The target was a DUF1269 domain-containing protein from Chloroflexota.

Target sequence: MGYAIRLFCTVPFSTLVPLQAQMIQRGFQVRPVGTNQLDIFYDRNQPPITADLMDATLSETGQQIADFLEAVSDLDDSSEKTLVLDVLARTQALVIIGVSGDGSDAFNAALDNILDVVGNSAEGLFQVDGEGFYEGGSLILPLK

Starting minibinder sequence: MSESESEEERERRRRRRMRALRMFILYLRIFLNFAAILLNAFEEFVEKNPDGGGDSEEKIMEFIERNPRMFKLFLKFYKKFLEALKEAQ

Backbone model:
């Protein structure tokens, strides 16, 4: 089964074109799906890693932000909680990376490259389903 | 009836007030974010139901009835905003 990694981006993030171009340059096969989704292949026999771009004005995006605001607000007070609440409240776009990997070196390399490109393109925090919020590769606020 | 304060006590009180002000601003921003989420959702609802409902009051009531959790969260964060305001005074 898969999980999601989310970038809560606090600056304008309006297109996946740079991510597509960078991943192609790094040697990955990339398939655009409509205007706001990419399929990124690490193995032709495996399902791709997906990237979805969602503007914060979409009601579905707003619902996800609201859910995380509630969950984080219920945690014990800390400077990390305050930082995460601030990022959630300032989110302008959500980049959702859908992961259903096999744990292979090829999968991990693809995921690392995606996170590197996305992280260098934006300001914000990564959230990993089942783990919590990350800043610069460090888990700063466990959640779930 | 007040006792005299040391300089260290005054500085600690100033820091507490600045933290409280920052928390007020944060919860005001969260509250405004929820208001914006609700506004966007209502606009989508109206766009998808242009022929539905009678007057505007009926459309507003239907939207509220369809989104009870979001209104509950809105009120929860409004309360947190009021608490932060009291702490900042």
């Amino acid at each position: 089964m898969g999980y999601a990694i989310r970038l809560f981006c606090t600056v304008p993030f309006s297109t996946l074109v740079p991510l597509q171009a960078q991943m192609i340059q790094r040697g990955f096969q990339v398939r655009p799906v409509g205007t706001n989704q990419l399929d990124i292949f690490y193995d032709r026999n495996q399902p791709p890693i997906t990237a979805d771009l969602m503007d914060a004005t979409l009601s579905e995006t707003g619902q996800q932000i609201a859910d995380f605001l509630e969950a984080v607000s219920d945690l014990d007070d800390s400077s990390e909680k305050t930082l995460v609440l601030d990022v959630l409240a300032r989110t302008q776009a959500l980049v959702i990376i859908g992961v259903s990997g096999d744990g292979s070196d090829a999968f991990n390399a693809a995921l690392d490259n995606i996170l590197d490109v996305v992280g260098n393109s934006a300001e914000g925090l990564f959230q990993v389903d089942g783990e919590g919020f990350y800043e610069g590769g460090s888990l700063i606020l466990p959640l779930k | 009836m007040s006792e005299s304060e040391s300089e260290e006590e005054r500085e600690r009180r100033r820091r507490r007030r600045m933290r409280a002000l920052r928390m007020f601003i944060l919860y005001l921003r969260i509250f405004l974010n929820f208001a914006a989420i609700l506004l966007n959702a209502f606009e989508e609802f109206v766009e998808k139901n242009p022929d539905g409902g009678g007057d505007s009051e009926e459309k507003i009531m239907e939207f509220i009835e369809r989104n009870p959790r979001m209104f509950k969260l809105f009120l929860k964060f409004y309360k947190k905003f009021l608490e932060a305001l009291k702490e900042a005074q």

All structures were computed rather than measured, as was every judgement of whether a change strengthened, weakened or preserved binding.

## Design 1: Asn33→Thr and Phe77→Tyr

In the starting binder, the initial baseline, Asn33 in helix 1 hydrogen-bonded to the backbone of target Ala89, and Phe77 in helix 3 lay against target Leu69, Glu70 and Ser73. When they became threonine and tyrosine, predicted binding worsened.

Thr33 kept the backbone bond. Tyr77 hydrogen-bonded to Ser73 but left Leu69 and Glu70, and binder Glu44 lost its bond to the backbone of target Ser59. Lost packing may have outweighed the new bond, though neither change was tested alone.

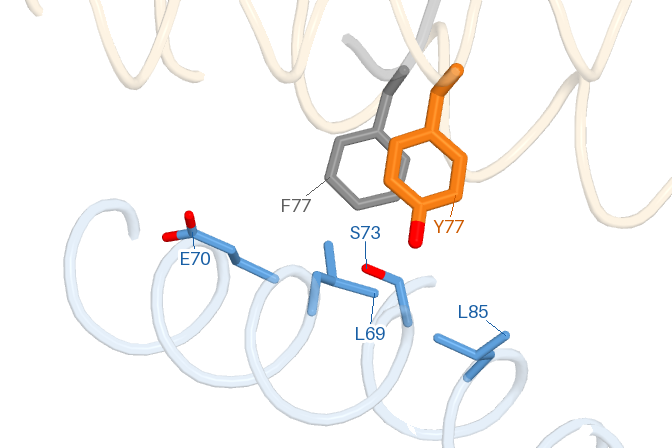
Phe77→Tyr near target Leu69, Glu70, Ser73 and Leu85, with the old side chain gray, the new one orange and target residues blue. These views use one predicted model apiece and draw its polar contacts as dashes; the description keeps to bonds found in a majority of the models.

## Design 2: Arg13→Tyr and Leu26→Val

Both positions lay in the binder's first helix, where Arg13 had no lasting target contact and Leu26 rested on target Leu85 and Asp86. The substitutions sharply reduced predicted affinity.

Tyr13 stayed clear of the target and Val26 kept leucine's partners, but binder Asn40 and Glu44 loosened their hold on target Thr57 and Ser59. Valine is shorter and less suited to helices, so it may have shifted the binder, although Tyr13 could also have contributed.

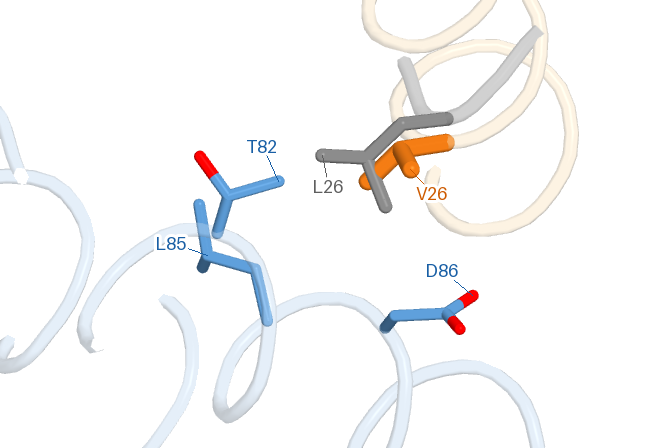
Leu26→Val beside target Thr82, Leu85 and Asp86.

## Design 3: Asn40→Ser

Binder Asn40, further along helix 1, touched Thr57 in a target loop and hydrogen-bonded to its backbone. With serine there, the modelled interaction was strongly disfavoured.

Ser40 made no steady contact, and binder Glu44 lost its bond to the backbone of target Ser59. Serine was probably too short to reach the loop.

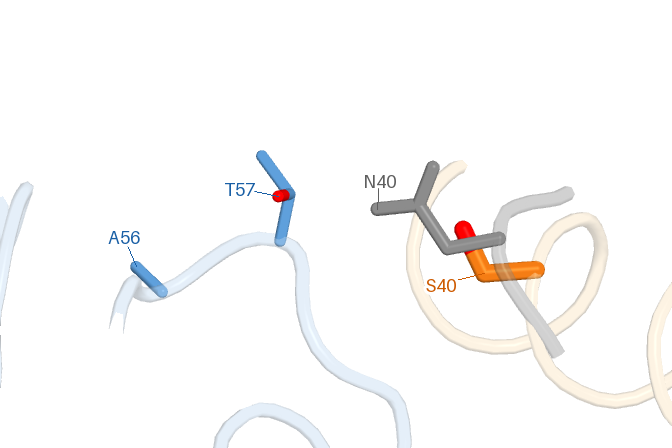
Asn40→Ser near target Ala56 and Thr57.

## Design 4: Asn33→Phe

This change replaced the binder asparagine that bonded to the backbone of target Ala89. It was worth a look because it improved predicted binding.

Phe33 settled against target Gly62, Ile65, Ala66 and Leu69, and binder Lys76 gained a hydrogen bond to target Ser73. Glycine and alanine leave room on a helix surface for a ring, and covering this nonpolar patch apparently outweighed losing the Ala89 bond and Glu44's bonds to target Ser59. This design became the baseline.

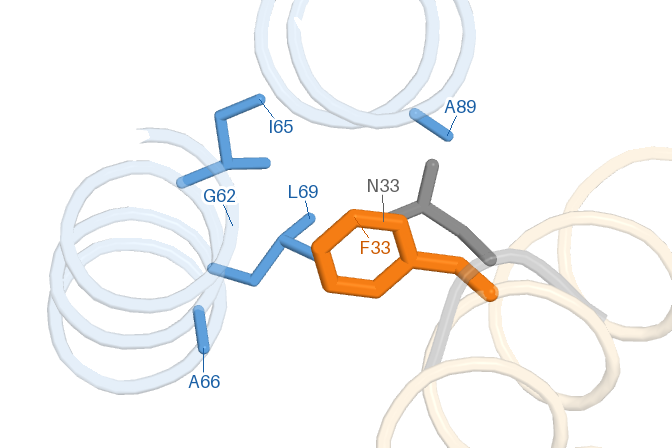
Asn33→Phe among target Gly62, Ile65, Ala66, Leu69 and Ala89.

## Design 5: Leu26→Pro

Binder Leu26 sat on target Leu85 and Asp86. With proline in its place, computed affinity fell steeply.

Pro26 touched target Thr82 and Asp86, binder Tyr27 and Ile30 took up Leu85, and binder Arg29 left target Ala89. Proline lacks the backbone NH that a helix needs, so this rearrangement plausibly reflected a distorted helix 1.

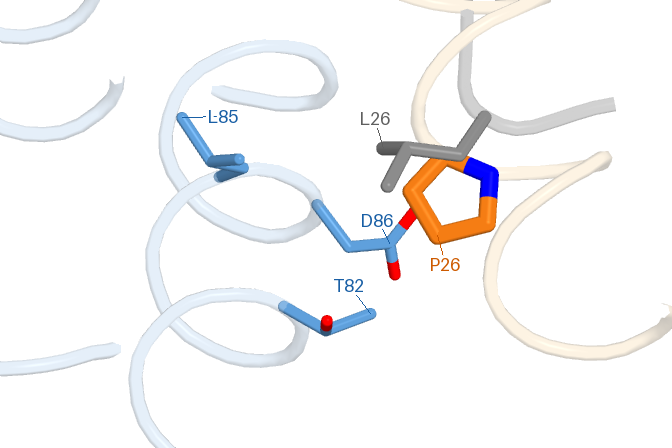
Leu26→Pro beside target Thr82, Leu85 and Asp86.

## Design 6: Lys80→Leu

Lys80, in the binder's third helix, only grazed target Ser73. After the change to leucine, predicted binding held about level.

Leu80 had no steady target partner, while binder Ile30 picked up target Leu85. Position 80 seemed too peripheral for a hydrophobic side chain to help, and lysine stayed.

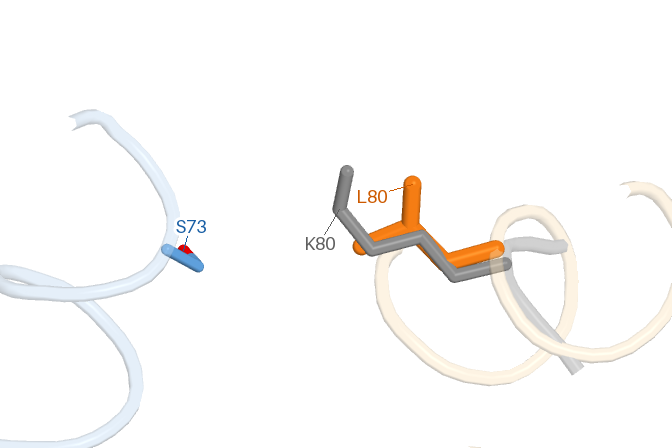
Lys80→Leu near target Ser73.

## Design 7: Arg29→Ile

Binder Arg29, in helix 1, lay against target Ala89 and Arg90, close to the latter's positive charge. Substituting isoleucine lowered predicted affinity.

Ile29 scarcely reached either residue, and binder Ile37 came off target Gly62. Arginine's long side chain apparently provided packing worth more than any relief from charge repulsion.

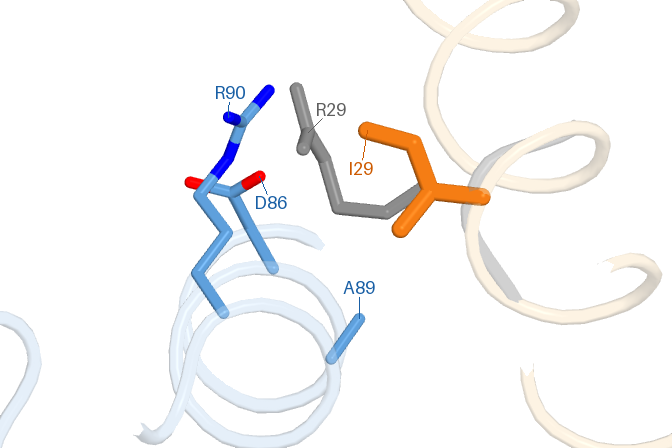
Arg29→Ile near target Asp86, Ala89 and Arg90.

## Design 8: Met23→Gln and Arg69→Lys

Binder Met23, in helix 1, brushed target Thr82, while binder Arg69, in helix 3, formed salt bridges with target Asp67 and Glu70. Under the two changes, the modelled interaction was essentially unaffected.

Gln23 remained marginal. Lys69 bridged only to Asp67, and binder Phe77 gained contact with Glu70. Keeping a positive charge by these acids may have sufficed. Neither change was carried forward.

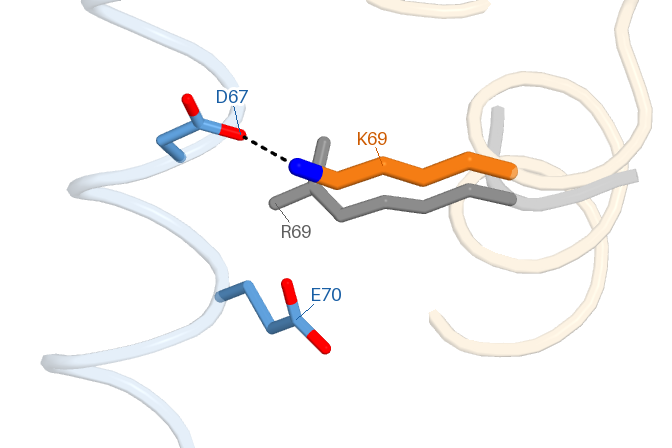
Arg69→Lys beside target Asp67 and Glu70.

## Design 9: Ile37→Phe and Met70→Asn

Binder Ile37, in helix 1, touched target Gly62, and binder Met70, in helix 3, touched target Ala66. Together, the replacements improved predicted binding.

Phe37 spread across target Gly62, Gln63 and Ala66, while Asn70 hydrogen-bonded to Gln63. Binder Asn40 and Glu44 regained hydrogen bonds to the target's Thr57 backbone and Ser59. The ring may have taken over methionine's packing while asparagine supplied a polar partner, but their contributions could not be separated. Both joined Phe33 in the baseline.

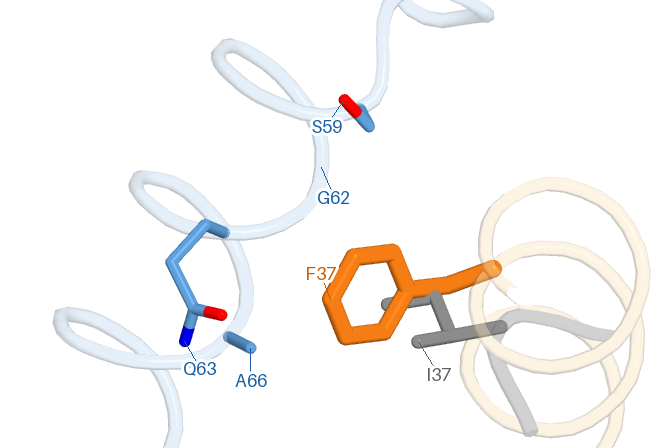
Ile37→Phe against target Ser59, Gly62, Gln63 and Ala66.

## Design 10: Met23→Leu and Ile30→Ala

In the binder's first helix, Met23 skimmed target Thr82 and Ile30 packed against target Leu69. With both changed, computed affinity went down.

Leu23 still only skimmed Thr82. Ala30 lost Leu69 and merely brushed target Ala89, which binder Arg29 no longer packed against. The likelier cause was alanine leaving a gap beside Leu69, though it was not tested alone.

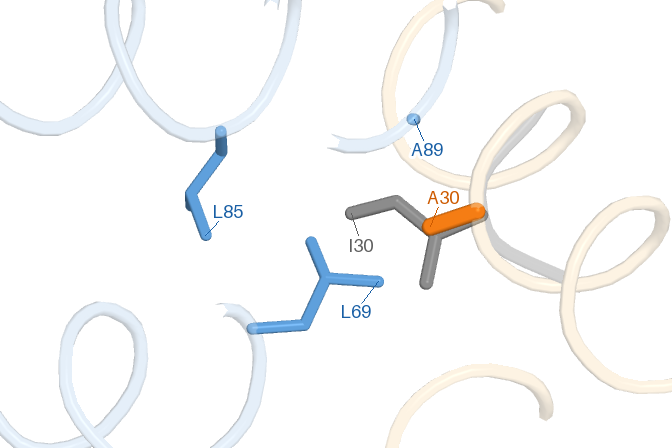
Ile30→Ala near target Leu69, Leu85 and Ala89.

## Design 11: Ala20→Ile and Met23→Leu

Binder Ala20, in helix 1, had no stable target contact, and Met23 had only its light touch on target Thr82. Predicted binding remained about the same after both were replaced.

Neither new side chain gained a partner, suggesting that this stretch lay too far out for hydrophobic changes to matter. The baseline stood.

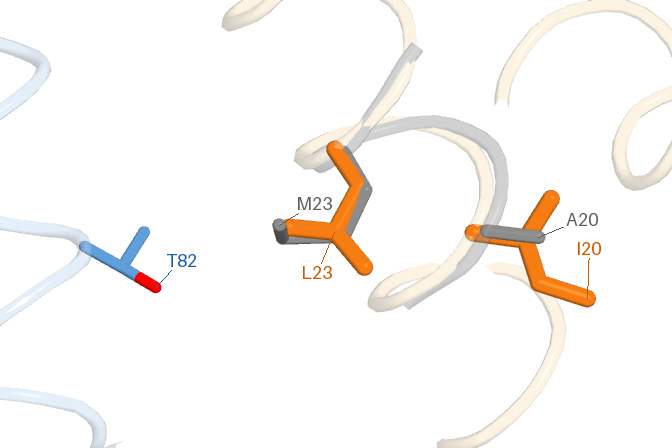
Met23→Leu and Ala20→Ile, shown with target Thr82.

## Design 12: Phe37→Tyr

Binder Phe37 covered target Gly62, Gln63 and Ala66. The tyrosine substitution reduced predicted affinity.

Tyr37 hydrogen-bonded to Gln63 and reached target Ser59 but left Ala66, and binder Asn40 lost its bond to the backbone of target Thr57. Accommodating the hydroxyl probably drew the ring away from its nonpolar seat.

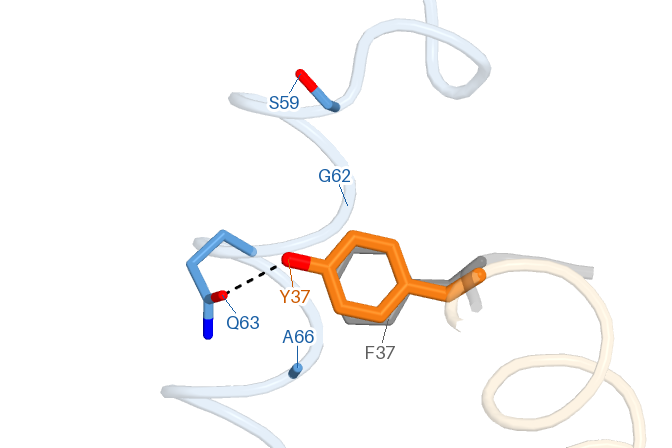
Phe37→Tyr against target Ser59, Gly62, Gln63 and Ala66.

## Design 13: Arg22→Asp and Met23→Leu

Binder Arg22, in helix 1, had no steady target partner, and neighbouring Met23 hardly met target Thr82. Under this variant, the modelled interaction was little changed.

Asp22 made no lasting contact and Leu23 stayed marginal, although binder Arg29 slipped off target Ala89. The charge reversal was presumably tolerated because it lay outside the interface. Neither change was kept.

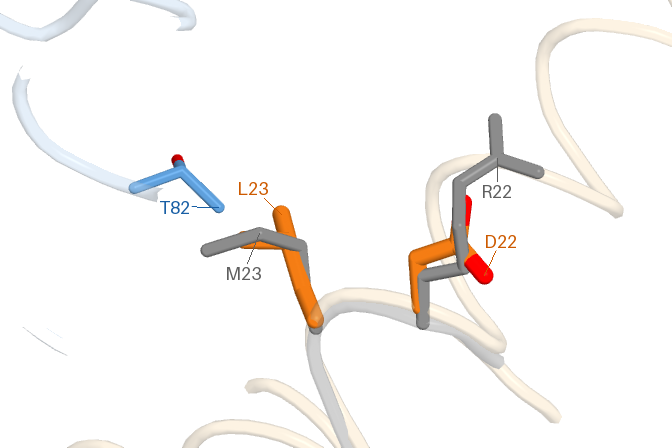
Met23→Leu and Arg22→Asp, shown with target Thr82.

## Design 14: Arg69→Lys

Binder Arg69, paired with target Asp67 and Glu70, was this time changed alone. Lysine hardly moved predicted binding.

It kept both salt bridges, suggesting that either long, positive side chain could serve this acidic patch. The baseline retained arginine.

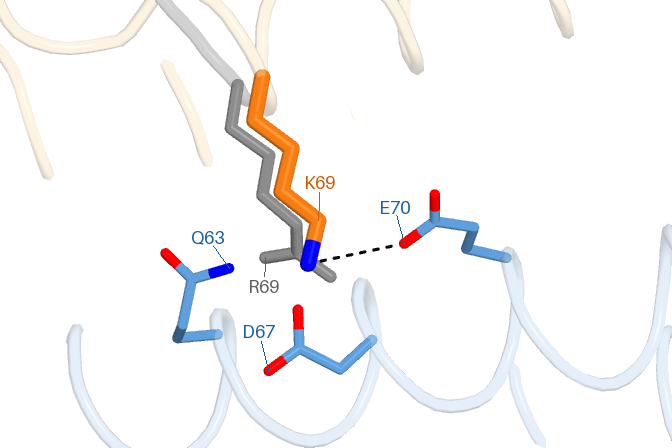
Arg69→Lys near target Gln63, Asp67 and Glu70.

## Design 15: Ile30→Arg

Binder Ile30 made a hydrophobic contact with target Leu69. With arginine there, computed affinity dropped sharply.

Arg30 still touched Leu69 and hydrogen-bonded to target Ser73. However, binder Phe33 lost target Gly62 and Ala66, and binder Phe34 lost Leu69. A long, charged side chain probably disrupted the nonpolar centre of the interface.

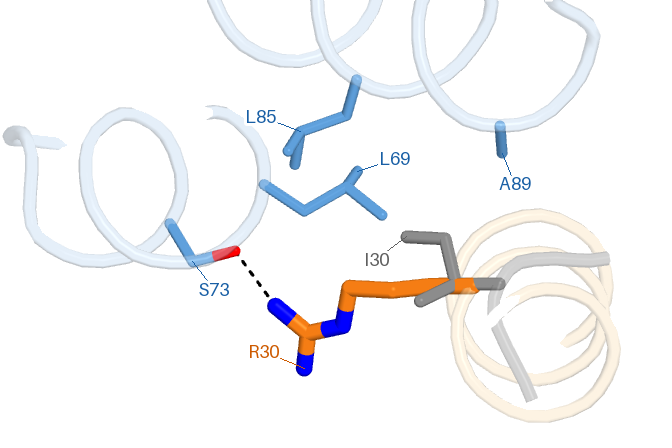
Ile30→Arg among target Leu69, Ser73, Leu85 and Ala89.

## Design 16: Leu26→Pro and Phe33→Tyr

Binder Leu26 rested on target Leu85 and Asp86, and binder Phe33 on target Gly62, Ile65, Ala66 and Leu69. When both were replaced, predicted binding worsened greatly.

Pro26 again shifted toward target Thr82. Tyr33 hydrogen-bonded to the Gly62 backbone, but both it and binder Phe37 left Ala66, and binder Asn40 lost its bond to target Thr57. Proline alone had already caused a large predicted loss, so tyrosine's own effect remained unclear.

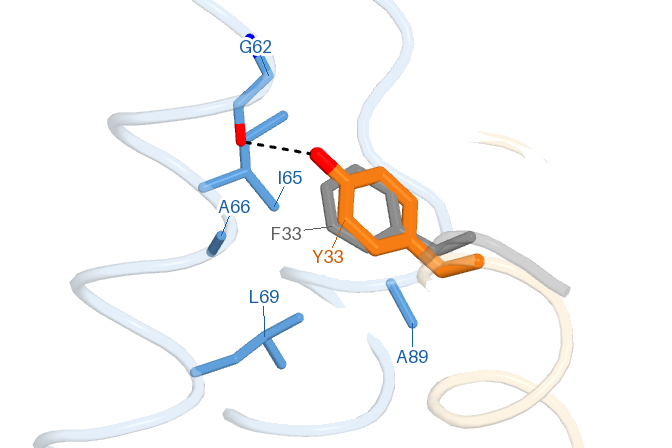
Phe33→Tyr among target Gly62, Ile65, Ala66, Leu69 and Ala89.

## The final design and what the target wanted

Design 9 was the best overall, carrying Asn33→Phe, Ile37→Phe and Met70→Asn. It was predicted to bind far better than the starting design, with a confidently modelled interface.

Final sequence: MSESESEEERERRRRRRMRALRMFILYLRIFLFFAAFLLNAFEEFVEKNPDGGGDSEEKIMEFIERNPRNFKLFLKFYKKFLEALKEAQ

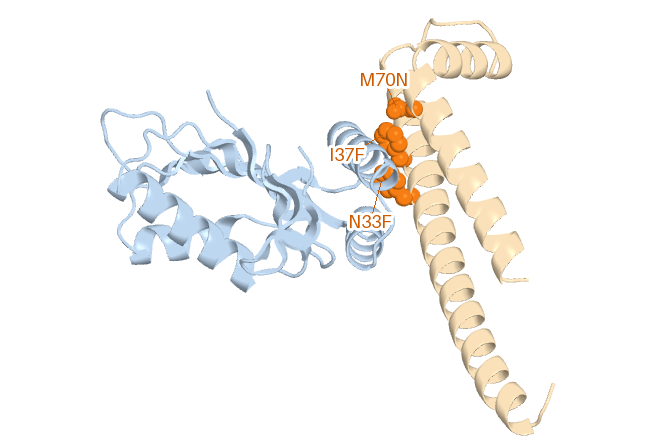
The final complex, with the target pale blue, the binder pale orange and side chains that differ from the start as orange spheres.

The predictions favoured a nonpolar centre on binder helix 1, with Ile30, Phe33, Phe34 and Phe37 covering the target helix from Gly62 to Leu69. On one side, binder Leu26 and the long Arg29 met target Leu85, Asp86, Ala89 and Arg90. On the other, binder Asn40 and Glu44 supplied hydrogen bonds to target Thr57 and Ser59.

On binder helix 3, the favoured arrangement placed arginine or lysine at 69 against target Asp67 and Glu70, Asn70 by target Gln63, and Lys76 by target Ser73 and Asp74, with Leu73 and Phe77 providing packing. The changes tried at binder positions 20, 22, 23 and 80 made little predicted difference.

The predictions argued against proline at binder position 26, charge at 30, tyrosine at 37 and shorter side chains at 29 or 40. Valine at 26, alanine at 30 and tyrosine at 77 were also suspect, though tried only alongside other changes. A new hydrogen bond repeatedly failed to improve predicted binding when it came at the expense of nonpolar packing.